Researcher: The target is a 2'-5' RNA ligase family protein: MRNLIMVAFAEPVAEGQEFRRTDWPLHITLVRFDVGNDGDTARFAGLAEMPAKQALGTVLAVGGDDRFGRQGSVPVSLVEADPALQALHDSLVQAVEQVSGRVASPHHTRRNFRPHVSHHGDKRLNQGDAVVLGQIALVDMAPDGNHTIRRILELWELRK

The starting design is a 92-residue minibinder: MLTKKEIIEFAINFFYNLQDDFEEYGYYKIIEDSEAFDKAQEKFIEFLKKNPEKAYKLLSKTFKTEKDFDKKYKEVIEDGNFSFVLKLLKEV

Predicted starting complex, target first:
């Protein structure tokens, strides 16, 4: 089983980049999912290419702060609703289903999609910031079976 | 019907997904000490990896299909019911 996530990074990254699970670059989670094998990973990446390319260049607005979870334990910056971001998310969820993958948090998909950027101490986005969808990535949540690090498998980038 | 290998893999994935949901969305506070809970989950995951026969014997009492895992995950995420998870973590 492969543990995967699609994200839009709000900080510069490179294909093949690794980082610790505690040291994520700022990002918007698009969909977290599992697939059965490496073949399904490759099939998903193929299906994700067009939706990712169509979303690149979208300008998003950062909204207010919120706290997610029971008792508000997860501080986040909300991303204001955007039809292109919603369409990207919906297309990626459909791509997961097409490869017989499993969405990891089905309660936060489609109509319940709540785009946000989690804070990492003082590292955060602020209300009124603009985020350009400049780098959309497929990330391995357990490269070589190691769940303490993450690895960028595919990176779709806005030119320049 | 899931194979023995699949049951163990799905169980490991169950706990990693629960950790990731806490990290991303903060859905539930099981105990006042979330660090102790994370350590207990990590210990249980290592048990599952290193003791496949004992893990299968324990897990197959509850899990036979993928839907069995989905039902238990939903109890945690939607209902805030951690009683089953806490029971499993005590086995190690």
């Amino acid at each position: 089983m492969r543990n995967l996530i699609m994200v839009a990074f709000a900080e510069p990254v490179a294909e093949g980049q690794e980082f610790r699970r505690t040291d994520w670059p700022l990002h918007i989670t698009l969909v977290r999912f599992d697939v059965g094998n490496d073949g399904d990973t490759a099939r998903f990446a193929g299906l994700a290419e067009m939706p990712a390319k169509q979303a690149l260049g979208t300008v998003l607005a950062v909204g207010g702060d919120d706290r997610f979870g029971r008792q508000g334990s997860v501080p986040v910056s909300l991303v204001e609703a955007d039809p292109a971001l919603q369409a990207l998310h919906d297309s990626l969820v459909q791509a997961v289903e097409q490869v017989s993958g499993r969405v990891a948090s089905p309660h936060h998909t489609r109509r319940n999609f709540r785009p946000h950027v989690s804070h990492h101490g003082d590292k955060r986005l602020n209300q009124g910031d603009a985020v350009v969808l400049g780098q959309i990535a497929l990330v391995d949540m357990a490269p070589d079976g190691n769940h303490t690090i993450r690895r960028i498998l595919e990176l779709w980038e806005l030119r320049k | 019907m899931l194979t023995k290998k699949e049951i163990i893999e799905f169980a490991i994935n169950f706990f990693y997904n629960l950790q990731d949901d806490f990290e991303e969305y903060g859905y539930y506070k099981i105990i006042e000490d979330s660090e102790a809970f994370d350590k207990a989950q990590e210990k249980f995951i290592e048990f599952l990896k290193k003791n496949p026969e004992k893990a299968y014997k324990l897990l197959s009492k509850t899990f036979k299909t993928e839907k069995d895992f989905d039902k238990k995950y939903k109890e945690v995420i939607e209902d805030g019911n951690f009683s089953f998870v806490l029971k499993l973590l005590k086995e190690v």

What does the site look like?

Modeller: It spans target strands and loops rich in arginine and histidine. The binder's helix 1 meets target Arg21, Arg32 and Arg150 with acidic side chains, while helix 4 meets target Arg102 and His107. All structures and binding effects here are computed, not measured.

Researcher: Is the D20A/E24M/E66F mutant a better binder than the starting design?

Modeller: No, it's predicted to be poorer, so the start remains the current lead. The mutations remove acids that pair binder Asp20 with target Arg150, Glu24 with target Thr29 and His116, and Glu66 with target Arg102. Those losses may matter, but the mutant has no reliable pose.

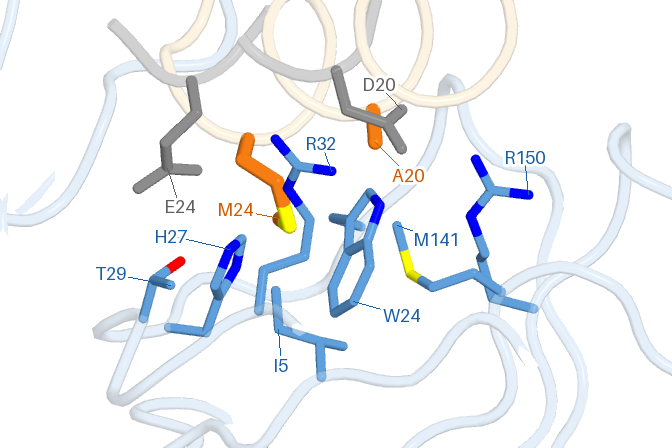
E24M and D20A near target Thr29, Arg32 and Arg150, with old side chains gray, new ones orange and target residues blue. In every panel, a dashed line is a polar contact in that particular model; a bond that most other predictions lack is treated as absent in the text.

Researcher: Should I prioritize N13D/D20K/G26A?

Modeller: No, predicted binding falls. Binder Asn13 hydrogen-bonds to target Asn3 and Asp34, and loop residue Gly26 grazes target Gly69. The new contacts are uncertain, but like charges could repel: Asp13 against target Asp34, and Lys20 against target Arg150.

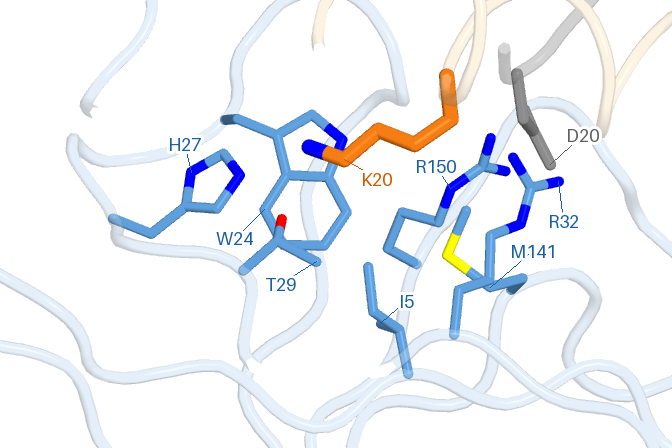
D20K near target Arg32, Met141 and Arg150.

Researcher: Is Y16L/Y27H/D70E an upgrade?

Modeller: No, a predicted downgrade. Binder Tyr16 rests against target His147, Tyr27 skims target Arg70, and Asp70 forms a salt bridge with target Arg102. Losing the aromatic ring at 16 may hurt, though the mutant can't be placed with confidence.

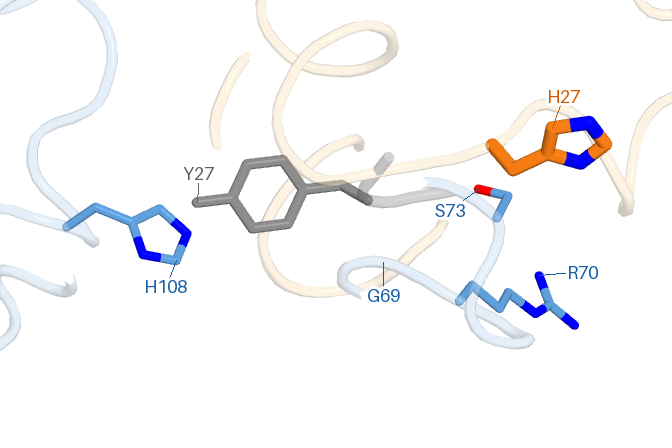
Y27H, overlaid on the earlier pose, near target Gly69, Arg70 and His108.

Researcher: I'm thinking about N17D/D21A/Y27R. Worth it?

Modeller: Probably not; binding is predicted to fall. In helix 1, Asn17 hydrogen-bonds to target Asp34, and Asp21 engages target Arg32 and Ser105. The new arrangement is unclear, but an acid at 17 would probably face another acid, and alanine at 21 cannot form a salt bridge.

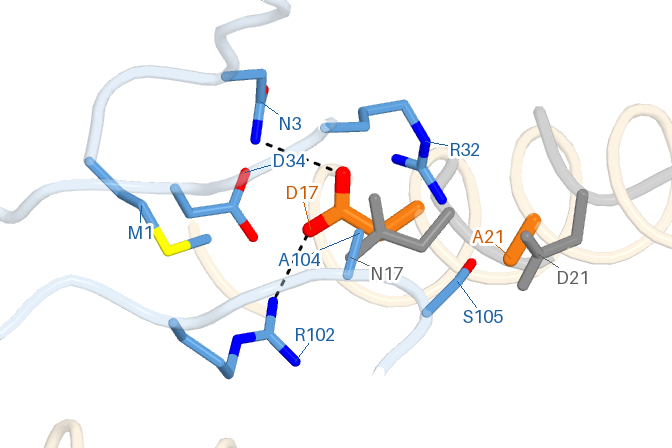
N17D and D21A near target Arg32, Asp34 and Ser105.

Researcher: Does E23D/Y25L/E78I bind better than the current lead?

Modeller: No, it's modelled as a poorer binder, with no dependable pose. Binder Glu23 pairs with target Arg21, Tyr25 nestles against target Phe68, His108 and His116, and Glu78 hydrogen-bonds to target His107. A shorter acid or the missing ring could be responsible.

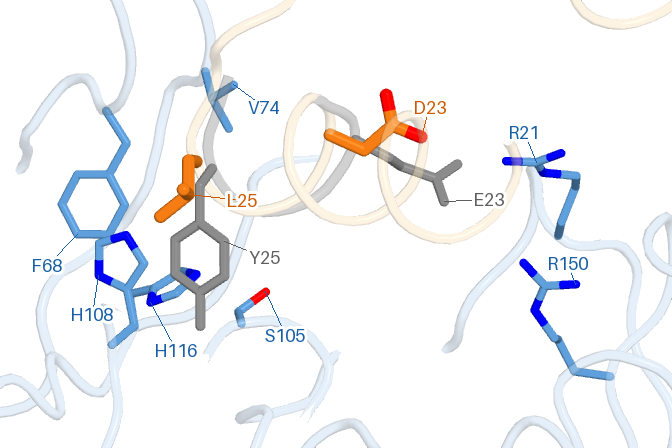
Y25L and E23D, overlaid on the earlier pose, near target Arg21, Phe68 and His116.

Researcher: Does E24D/Y25R/Y28H deserve priority?

Modeller: No, expected binding drops. The mutant's geometry is unresolved, but Asp24 may fall short of target Thr29 and His116, and Arg25 may fit the tyrosine's aromatic surroundings poorly. Binder Tyr28, in the loop, has no stable contact to lose.

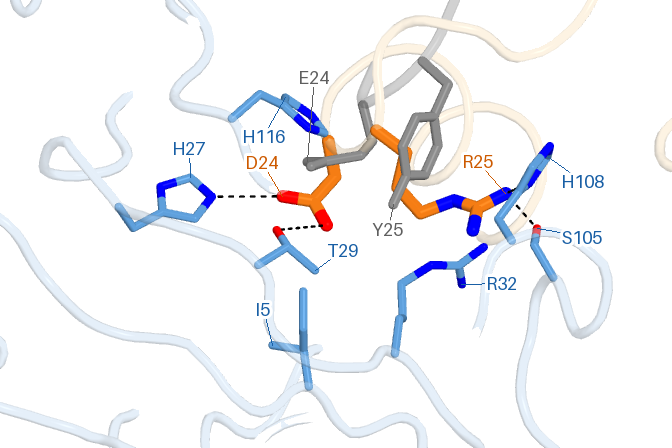
Y25R and E24D near target Thr29, His108 and His116.

Researcher: Would N17Y/D21H/F22W be an upgrade?

Modeller: No, a computed downgrade. Rings replace the binder's small polar groups facing target Arg32 and Asp34, while binder Phe22, which only brushes target Val74, grows larger. Crowding and lost charge pairing are plausible, without a trustworthy pose to confirm either.

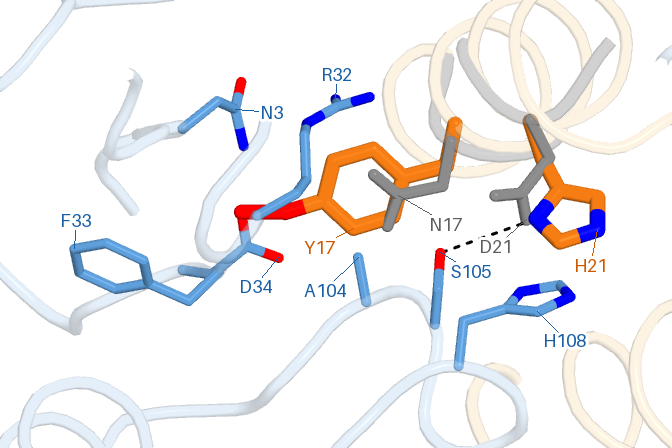
N17Y and D21H near target Arg32, Asp34 and Ser105.

Researcher: Is D20R/G26D/D70Y worth making?

Modeller: Probably not; weaker binding is predicted. The binder gives up acids that pair with target Arg150 and Arg102, along with a flexible loop glycine. Its placement is uncertain, though Arg20 could be repelled by the target's arginines.

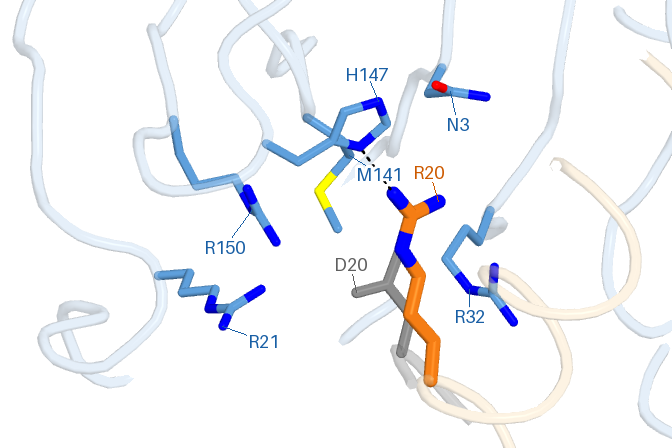
D20R near target Arg21, Arg32 and Arg150.

Researcher: Is F22M/E23I/D70N the better binder?

Modeller: No, it's predicted to be poorer. Binder position 22 loses its ring, and neutral residues replace the partners of target Arg21 and Arg102. Losing the Glu23 salt bridge may contribute, but the new contacts can't be assigned.

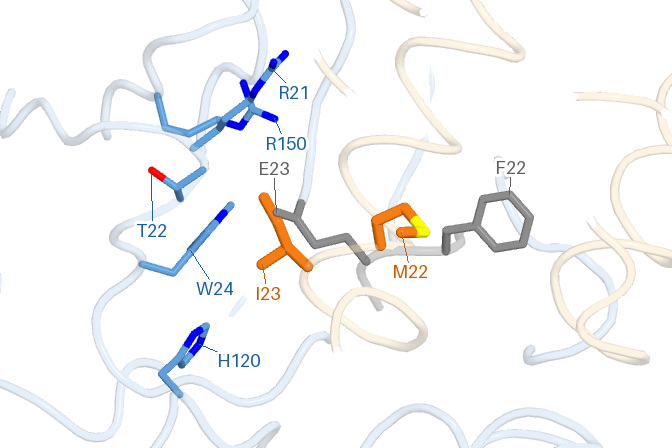
E23I and F22M near target Arg21, Trp24 and Arg150.

Researcher: Should F10L/E24T/Y25V be a priority?

Modeller: No, computed binding falls. Binder Phe10 lies against target Met1, and Glu24 and Tyr25 both lean on target His116. Smaller side chains probably leave gaps, although no clear pose emerges.

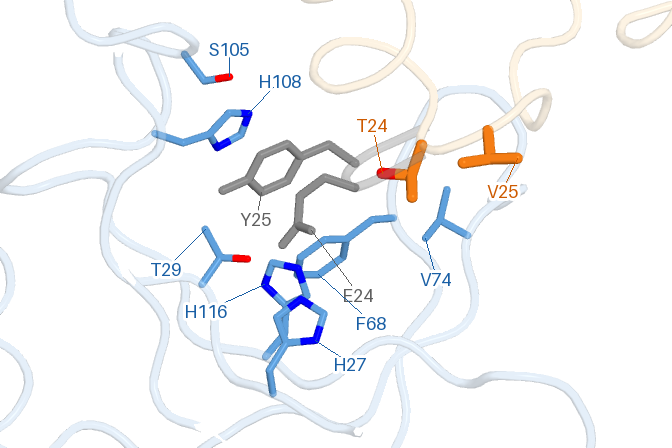
Y25V and E24T, overlaid on the earlier pose, near target Thr29, Phe68 and His116.

Researcher: Is Y27K/D70N/E78I an upgrade?

Modeller: Yes, a large predicted upgrade, and it becomes the current lead. In helix 4, Ile78 sits against target Pro106, replacing glutamate's contact with target His107. Lys27 only grazes the target, as tyrosine does, and Asn70 loses the salt bridge to target Arg102. Elsewhere, Asn17 gains a hydrogen bond to target Arg32, and Glu24 settles against target Thr29. The nonpolar match of isoleucine and proline may help, but no mutation is isolated, and E78I and D70N also appear in poorer mutants.

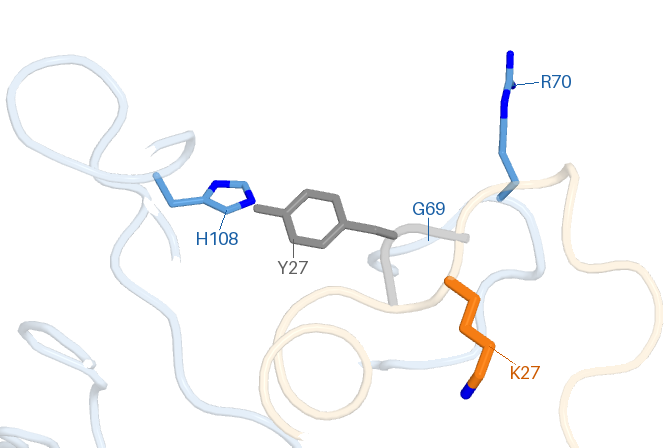
Y27K near target Gly69, Arg70 and His108.

Researcher: Is adding D21A/I30K/S34E worth it?

Modeller: Probably not; binding is predicted to fall sharply, and the pose becomes unreliable. Binder Ile30, in the loop, and Ser34, in helix 2, make no lasting target contact. That points to Asp21 losing target Arg32 and Ser105, though the other mutations could disturb the binder's fold.

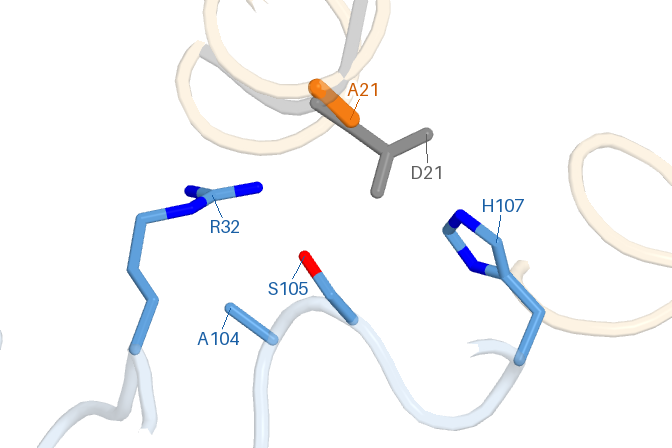
D21A near target Arg32 and Ser105.

Researcher: Does Y16H/K27G/Y73L bind better than the current lead?

Modeller: No, it's predicted to be far poorer. Binder Tyr16 contacts target His147, and Tyr73, in helix 4, hydrogen-bonds to the backbone of target Ala104. Leucine's side chain cannot make that bond, and Gly27 may loosen the binder's loop, but there is no firm pose to check.

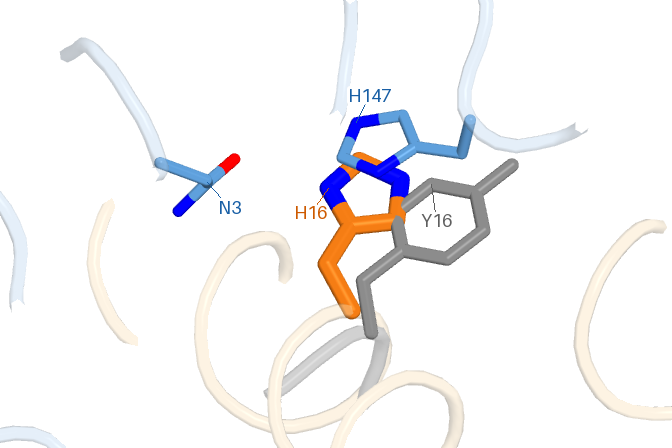
Y16H near target Asn3 and His147.

Researcher: Should I prioritize K27Y/N70D/D79K?

Modeller: Yes, predicted binding rises, making this the current lead. The restored Tyr27 forms a backbone-to-backbone hydrogen bond with target Arg70, and the restored Asp70 turns a glancing contact with target Arg102 into packing and a salt bridge. Binder Gln19 also gains packing and a hydrogen bond with target Arg21. Position 79, in helix 4, has no steady contact before or after, so contacts don't explain any contribution it makes.

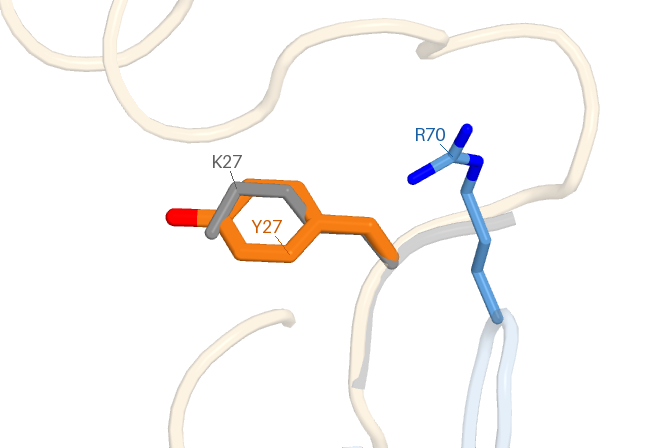
K27Y near target Arg70.

Researcher: Is E9A/K29N/D70E an upgrade?

Modeller: No, more of a predicted sidegrade, so it isn't kept. Ala9 loses glutamate's hydrogen bond and packing with target Met1, and Glu70 still touches target Arg102 but without the salt bridge. In the loop, Asn29 makes a backbone hydrogen bond with target Arg70, which lysine only brushes. These changes may offset each other.

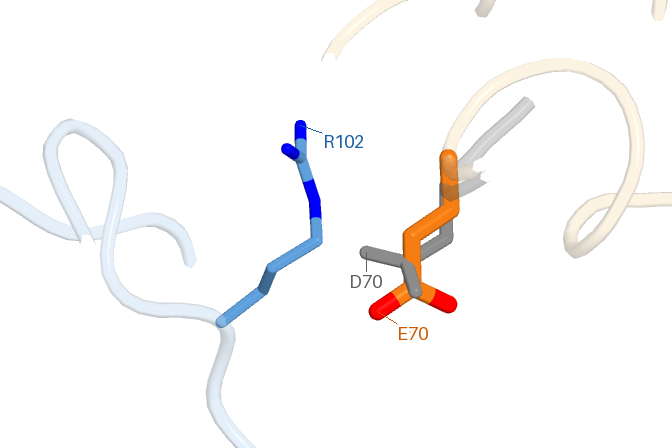
D70E near target Arg102.

Researcher: Which design is best overall?

Modeller: The current lead, which differs from the start only by E78I/D79K and is predicted to bind far better: MLTKKEIIEFAINFFYNLQDDFEEYGYYKIIEDSEAFDKAQEKFIEFLKKNPEKAYKLLSKTFKTEKDFDKKYKEVIIKGNFSFVLKLLKEV

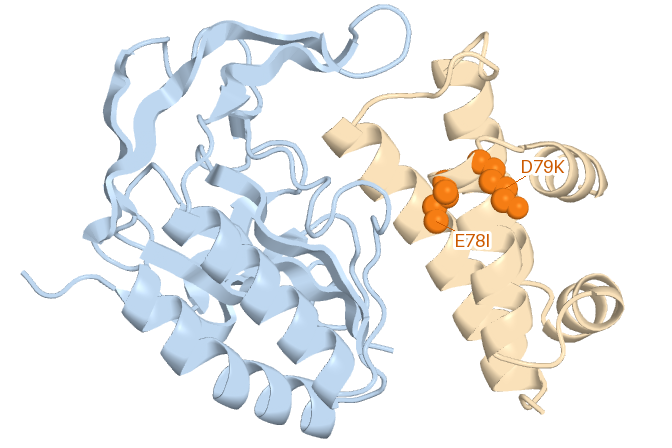
The final complex, with the target pale blue, the binder pale orange and the E78I/D79K side chains as orange spheres.

Researcher: What does this target want from a binder?

Modeller: The predictions favor an acidic helix 1: Asp20, Asp21 and Glu23 for the target's arginines, and Glu24 reaching target Thr29 and His116. They favor neutral Asn13 and Asn17 beside target Asp34, aromatic Tyr16 on target His147, and Tyr25 among target Phe68, His108 and His116. In helix 4, they favor Glu66 and Asp70 at target Arg102, though position 70 tolerates some change, Tyr73 at target Ala104, and nonpolar Ile77 and Ile78 on target Pro106.

They argue against removing or reversing the charges at binder positions 20, 21, 23 and 24, shortening the glutamates there, or replacing tyrosines 16, 25 and 73. Because the mutations come in groups, each single-position preference remains an inference.